# Design review: an antibody Fv against a bacterial GIY-YIG domain-containing protein

The starting design was an antibody Fv modelled with both chains against a bacterial GIY-YIG domain-containing protein.

Target: MIRLGSLAGYAFSGPRLLAGWAPPAEPGVYAILYKPEPERERYAVVYVGHADDLTAEGLPLRHPRAHCWTQRAGGKWRLHVATLSIPGGTRGHREMVAEELISMYTPHCNAERYDGSWREEWIL

Starting design: VH: QVQLQESGPGLVKPSQTLSLTCSFSGFSLNDDEVAAGWIRQPSGKGLEWLAHIFRTDFKLYNPSLKSRLTISKDTSKNQVSLKITSVTAADTAVYFCAHFNGERAALDYWGQGTLVTVSS VL: DIQMTQSTSSLSASVGDRVTITCRASQSVRKYLNWYQQKPGKAVKLLIYYASKLQSGVPSRFSGSGSGTDYTLTISSLQQEDFATYFCQQMYNDPATFGQGTKLEIK

Backbone model:
């Protein structure tokens, strides 16, 4: 379990190795992470997304932004994923959580190559 | 106790496909922090990583060899296999299979290797 | 690709000696650095991961240190069974790459 967000934050399941993770057929918020240093429990947030069905996102590494994650972390072997299930939650609730985390962490791969256009596309 | 054992053809002719099998025990590819992989060592030379396969069937290949490599697994048999197409003398090497530990970012258990010679 | 260089290809030492083996990366690997021991006809053995963490079952005479681009493996009191080739490996960037190896010969 990893807490993302301010103060109390959200209790995400994981982190776990992205390449070995099989997404469940359920909605969720997900964070793509890596450890800048191996001995410390400090994760950098490289991307935040959400889905009505986590199996539809191209996870683990067929995702449209996966090459950005790999370049930022240095390698596919070091990418991790953490997920938040919001039981009874709606798409709007998941979007709100994702937007909060993106605003807080400014993940490189939410904006890289899609500066401003990612947010406009996502609003649609 | 983790054990891995490679088996291969010993001798393969140029232009043919090299097939290798790794049989393992003491671990399972059902763990999302684990992969199985292949490394080779030409005689008197350094080690070269070839491929990894994860429980999700997600596969990583060495980019310089990707077009000729196929890794696969049979989870029910505790086996991982590697095929290399269109072999040449440059593919002569000792081939190792290994267990990748994602928590350590390391190849923490290896087989003893199997020699494959590509010769006319 | 990150190139791993072990500047010494061969070392000779006596039982009981303190031995250091060095490894240099072409760019920082931020302690994503492993050390392996290879003996002819035997399985390769992981010694050190994360630059300095000792693998289970490895004797405490082995230690690793370093950061950034420069890493060392130290054997504090060399034993007869330590005759082998030693490789470093980075796991920071894809593809994972190995040093060329340092062969340790016992006089």

All structures and binding effects here were computed and would need experimental confirmation. Numbering is sequential along each chain.

The heavy chain covered target L17 to A22, while the light chain met target K35 to E39 and G74 to R78. Target W77 lay between the chains, against heavy-chain W49, H52, L60 and F100 and light-chain M91. This design was the first parent sequence, the running best against which mutants were compared.

## 1. Heavy-chain 60, light-chain 32 and 94

The edits were L to I at heavy-chain position 60, Y to K at light-chain position 32 and D to E at light-chain position 94. L60 had touched target K76 and W77, Y32 had hydrogen-bonded to target K35 and R78, and D94 had salt-bridged target K76.

After these edits, predicted affinity was far lower. No reliable pose emerged, though a lysine near target R78 may have been repelled.

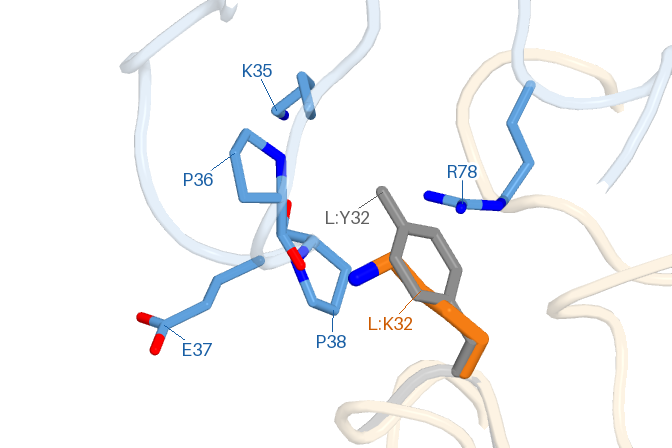
Y to K at light-chain position 32 is overlaid on the parent pose, with the old side chain gray, the new orange and target K35 to P38 and R78 blue. Dashes in these pictures mark polar contacts in a single prediction; a bond that most other predictions lack is treated as absent in the text.

## 2. Heavy-chain 58, light-chain 31 and 50

F to R at heavy-chain position 58 accompanied light-chain K to Y at position 31 and Y to A at position 50. F58 had rested against target A19 and L61, the others against target P38.

With these in the binder, predicted affinity roughly held, and the parent sequence stayed. R58 shifted to target G20 and P60, while Y31 and A50 both touched target P38 and E39, apparently an even trade.

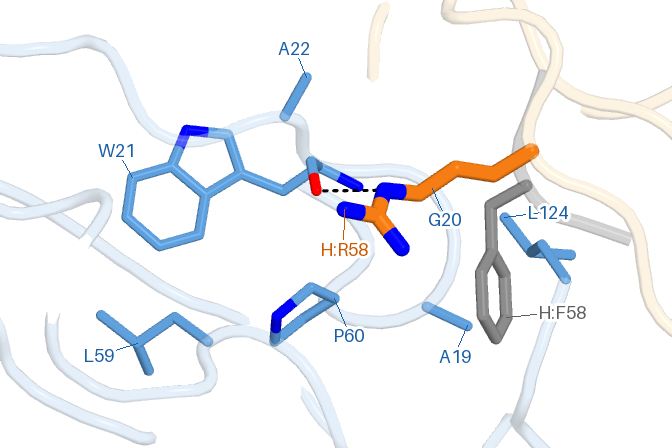
F to R at heavy-chain position 58 appears near target A19 to A22 and P60, with the parent overlaid on the mutant pose.

## 3. Heavy-chain 32 and 54, light-chain 92

Heavy-chain D to G at position 32 and F to L at position 54 joined light-chain Y to N at position 92. D32 had touched target G20, F54 target L17, A19 and G20, and Y92 target R78.

The modelled interface was plausibly far less stable. No dependable pose was found; shrinking these side chains together may have removed too much packing.

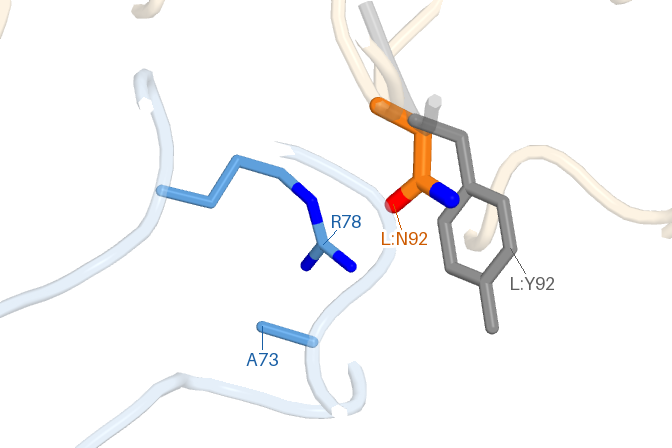
Y to N at light-chain position 92 is overlaid on the parent pose beside target A73 and R78.

## 4. Heavy-chain 32, light-chain 32 and 91

Heavy-chain D to E at position 32 came with light-chain Y to W at position 32 and M to L at position 91. D32 had met target G20, Y32 target K35, E37, P38 and R78, and M91 target W77.

According to the structural model, binding increased, and this became the parent sequence. E32 formed a salt bridge with target R16, W32 lay against target K35, E37, P38 and R78 and hydrogen-bonded to the P36 backbone, and L91 kept target W77. Glutamate's reach and the broader indole ring may both have helped.

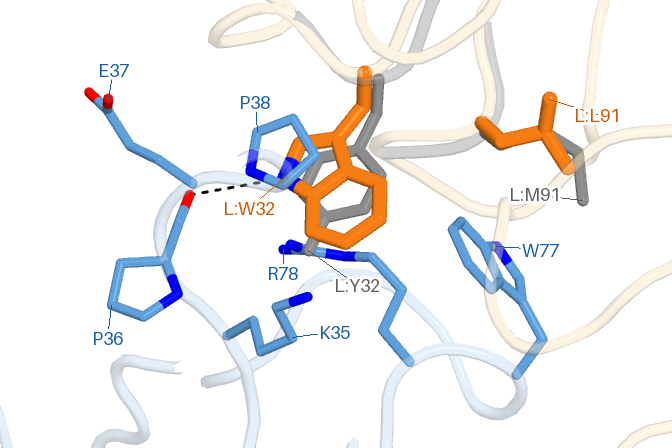
Light-chain Y to W at position 32 and M to L at position 91 appear with target K35 to P38, W77 and R78.

## 5. Heavy-chain 58, 104 and 105

The heavy-chain edits were F to Y at position 58, R to E at position 104 and A to S at position 105. Only F58 had made steady contact, with target A19, L61 and K76.

The predicted outcome was a loss of affinity. Y58 lost target A19, and E104 and S105 made no lasting contact. The charge reversal may have acted indirectly.

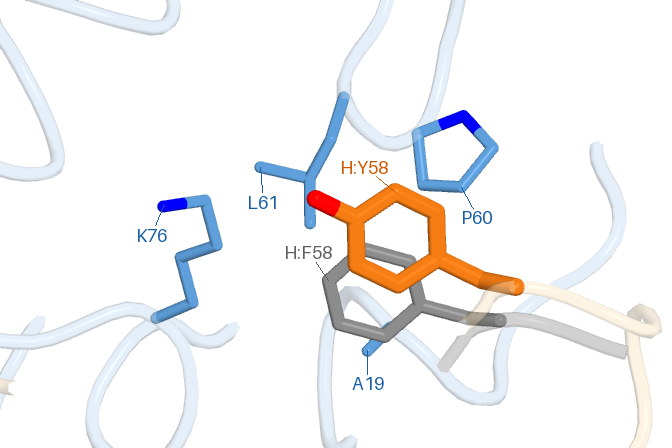
F to Y at heavy-chain position 58 appears with target A19, P60, L61 and K76.

## 6. Heavy-chain 102, light-chain 50 and 93

Heavy-chain G to W at position 102 joined light-chain Y to M at position 50 and N to Q at position 93. G102 had grazed target L17, Y50 had touched target P38 and E39, and N93 target G74.

After these edits, computed affinity was lower. M50 kept only target P38, and Q93 kept G74. W102 reached target R16, L17 and H80, but heavy-chain E33 lost its hold on L17, suggesting that the added bulk displaced it.

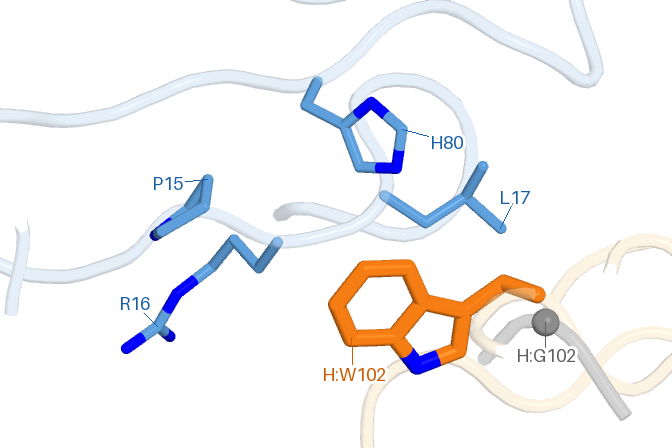
G to W at heavy-chain position 102 appears with target P15 to L17 and H80.

## 7. Heavy-chain 34, 58 and 105

The heavy-chain edits were V to E at position 34, F to Y at position 58 and A to S at position 105. F58 had touched target A19, L61 and K76; the others had no steady contact.

With these in the binder, predicted affinity rose, and all were carried forward. Y58 kept those contacts, heavy-chain E32 settled against target R16 and W21, and heavy-chain F54 reached target W77. This differed from mutant 5 only in having heavy-chain E34 and retaining R104. Neither steadily touched the target, so direct contacts did not explain their effect.

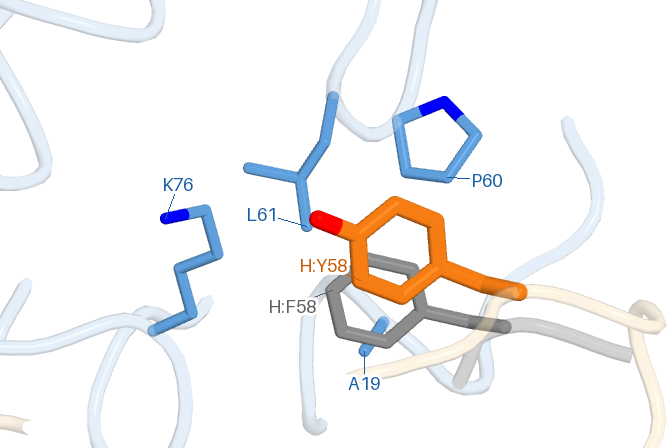
F to Y at heavy-chain position 58 is shown among target A19, P60, L61 and K76.

## 8. Heavy-chain 32, light-chain 32 and 91

Heavy-chain E to D at position 32, with light-chain W to Y at position 32 and L to M at position 91, reversed mutant 4. E32 had engaged target R16, G20 and W21, W32 target K35 to P38 and R78, and L91 target W77 and R78.

The modelled interface was plausibly much less stable. D32 still salt-bridged target R16 but lost W21, Y32 lost target E37, and M91 lacked the backbone hydrogen bond to target R78. The earlier gain therefore probably involved more than the salt bridge.

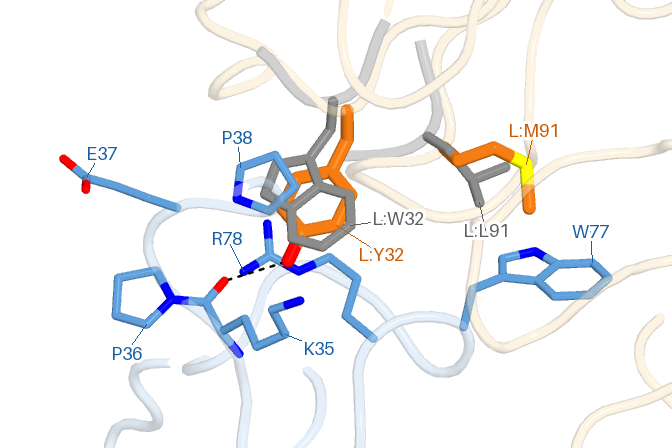
Light-chain W to Y at position 32 and L to M at position 91 appear with target K35 to P38, W77 and R78.

## 9. Light-chain 32, 91 and 92

The light-chain edits were W to Y at position 32, L to V at position 91 and Y to N at position 92. Each old residue had contacted target R78.

According to the model, binding decreased. Y32 and N92 hydrogen-bonded to target R78, but V91 touched only target W77. Light-chain R30 lost its salt bridge with target E37 and sat near target R78, where repulsion may have offset the new bonds.

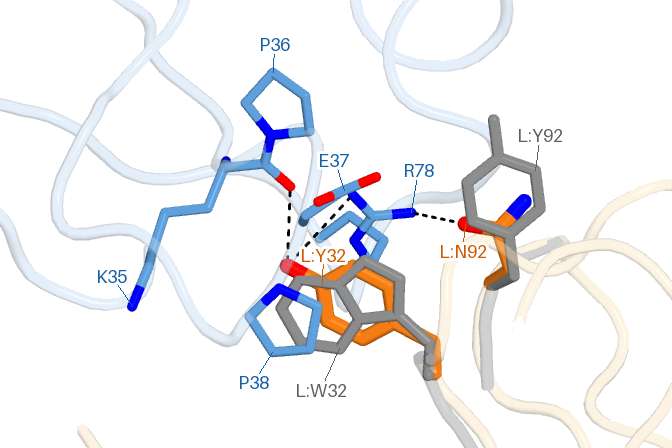
Light-chain W to Y at position 32 and Y to N at position 92 appear with target K35 to P38 and R78.

## 10. Heavy-chain 55, 56 and 58

The heavy-chain edits were R to S at position 55, T to Q at position 56 and Y to V at position 58. R55 and T56 had hydrogen-bonded to the target backbone at G20 and A19, respectively, and Y58 had touched target A19, L61 and K76.

A loss of affinity was predicted. Both hydrogen bonds vanished and V58 reached only target A19, probably leaving this loop less well anchored.

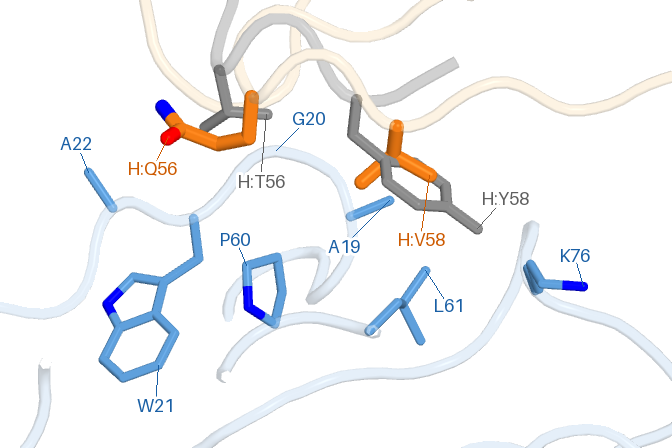
Heavy-chain T to Q at position 56 and Y to V at position 58 appear with target A19 to A22, L61 and K76.

## 11. Heavy-chain 33, light-chain 32 and 91

Heavy-chain E to Y at position 33 joined light-chain W to Y at position 32 and L to N at position 91. E33 had hydrogen-bonded to the target L17 backbone, W32 had covered target K35 to P38, and L91 target W77.

After these edits, expected affinity was far lower. The model gave no trustworthy pose; polar asparagine may have been a poor neighbour for target W77.

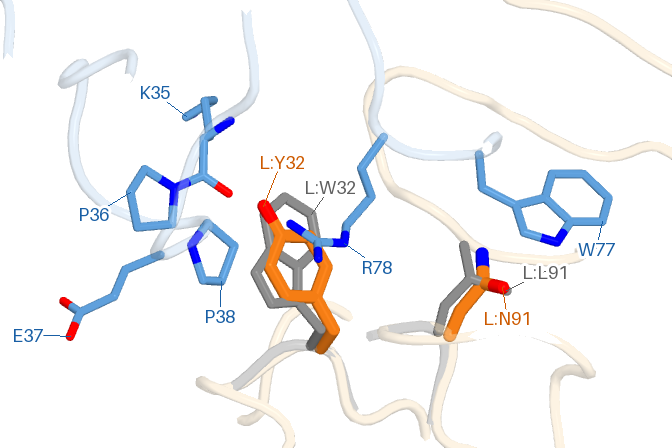
Light-chain W to Y at position 32 and L to N at position 91 are overlaid on the parent pose near target K35 to P38, W77 and R78.

## 12. Heavy-chain 58, light-chain 32 and 91

Heavy-chain Y to F at position 58 accompanied light-chain W to Y at position 32 and L to Q at position 91. Y58 had met target A19, L61 and K76, W32 target K35 to P38, and L91 target W77 and R78.

With these in place, predicted affinity fell sharply. F58 kept the same partners and Q91 still met target W77, but Y32 covered less of the loop, and light-chain Q91 and Y92 lacked backbone hydrogen bonds to target R78. The light-chain edits seemed the likelier cause.

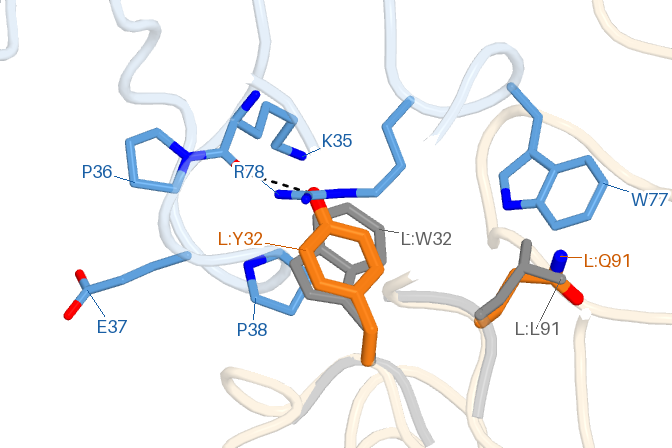
Light-chain W to Y at position 32 and L to Q at position 91 appear with target K35 to P38, W77 and R78.

## 13. Heavy-chain 55, light-chain 52 and 94

Heavy-chain R to N at position 55 joined light-chain S to N at position 52 and D to W at position 94. R55 had hydrogen-bonded to target G20, S52 to target E39, and D94 to the target backbone at G74 and K76.

The computed interface was plausibly far less stable. No convincing pose remained, perhaps because tryptophan could not fit where aspartate had hugged the target backbone.

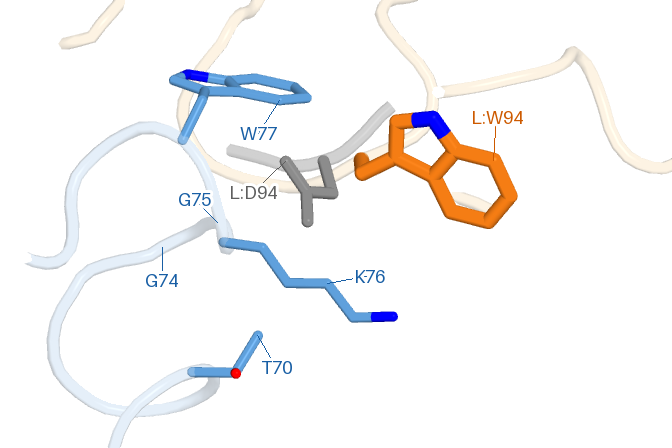
D to W at light-chain position 94 appears with target T70 and G74 to W77.

## 14. Heavy-chain 55, light-chain 91 and 92

Heavy-chain R to K at position 55 came with light-chain L to I at position 91 and Y to L at position 92. R55 had bonded to target G20, L91 had engaged target W77 and R78, and Y92 had lain against R78.

According to the model, binding decreased greatly. K55 only brushed target G20, while I91 lost its backbone bond to target R78 and L92 its packing there. Shape probably mattered beyond hydrophobicity.

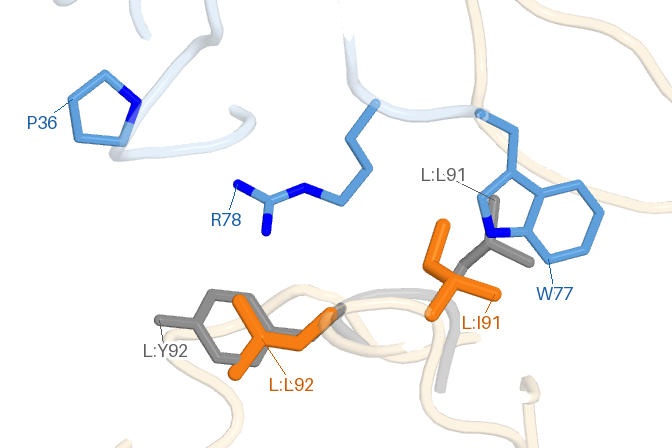
Light-chain Y to L at position 92 and L to I at position 91 appear with target P36, W77 and R78.

## 15. Heavy-chain 55 and 58, light-chain 50

Heavy-chain R to G at position 55 and Y to N at position 58 joined light-chain Y to V at position 50. R55 had bonded to target G20, Y58 had touched target A19, L61 and K76, and Y50 target P38 and E39.

The predicted outcome was a gain of affinity, and the edits were kept. G55 made no steady contact and V50 kept target P38. N58 hydrogen-bonded to the target backbone at A19 and W21, and heavy-chain T56 moved its bond to target G20. Glycine's flexibility may have let the small amide reach that exposed backbone.

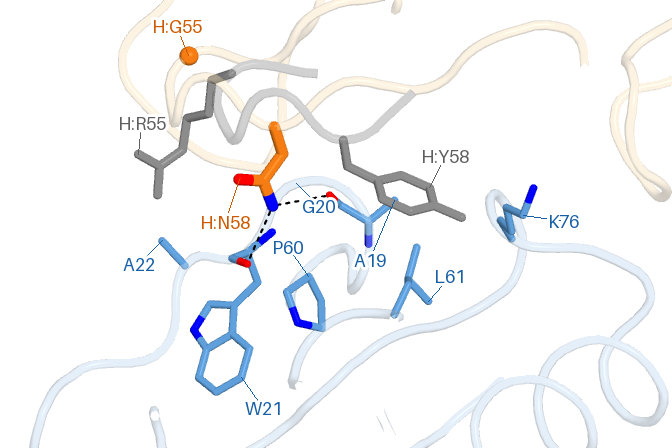
Heavy-chain Y to N at position 58 and R to G at position 55 appear with target A19 to A22, L61 and K76.

## The best design and what the target wants

Mutant 15, which inherited the edits of mutants 4 and 7, was the best overall, with a confidently modelled interface and far better predicted binding than the start.

Final design: VH: QVQLQESGPGLVKPSQTLSLTCSFSGFSLNDEEEAAGWIRQPSGKGLEWLAHIFGTDNKLYNPSLKSRLTISKDTSKNQVSLKITSVTAADTAVYFCAHFNGERSALDYWGQGTLVTVSS VL: DIQMTQSTSSLSASVGDRVTITCRASQSVRKWLNWYQQKPGKAVKLLIYVASKLQSGVPSRFSGSGSGTDYTLTISSLQQEDFATYFCQQLYNDPATFGQGTKLEIK

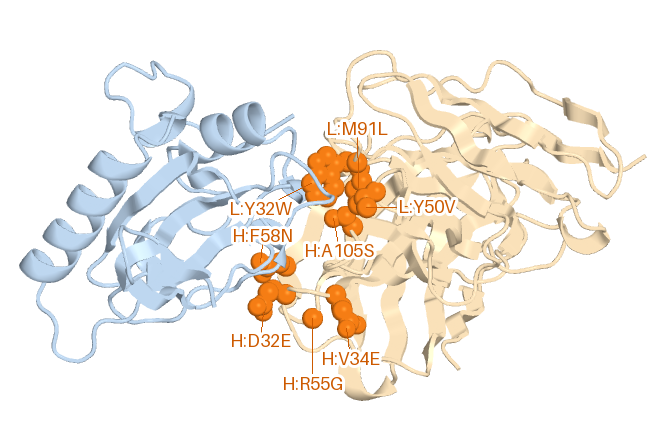
The final complex shows the target pale blue, the binder pale orange and side chains changed from the start as orange spheres.

Because edits came in groups, single-position preferences remained inferences. The predictions favored enclosing target W77 with aromatic and aliphatic side chains: heavy-chain W49, H52, L60 and F100 and light-chain L91. They favored large rings at light-chain W32 and Y92 against target R78, with W32 also covering target P38, and a small acidic residue at light-chain 94. Along target R16 to A22, they favored heavy-chain E32 opposite the arginine and backbone hydrogen bonds from heavy-chain E33, T56 and N58. Heavy-chain 55 and light-chain 50 could be small.

The predictions disfavored combinations that replaced light-chain W32, L91, Y92 or D94, even conservatively, added bulk at heavy-chain 102, reversed the charge at heavy-chain 104, or gave up hydrogen bonds to the target backbone without supplying others.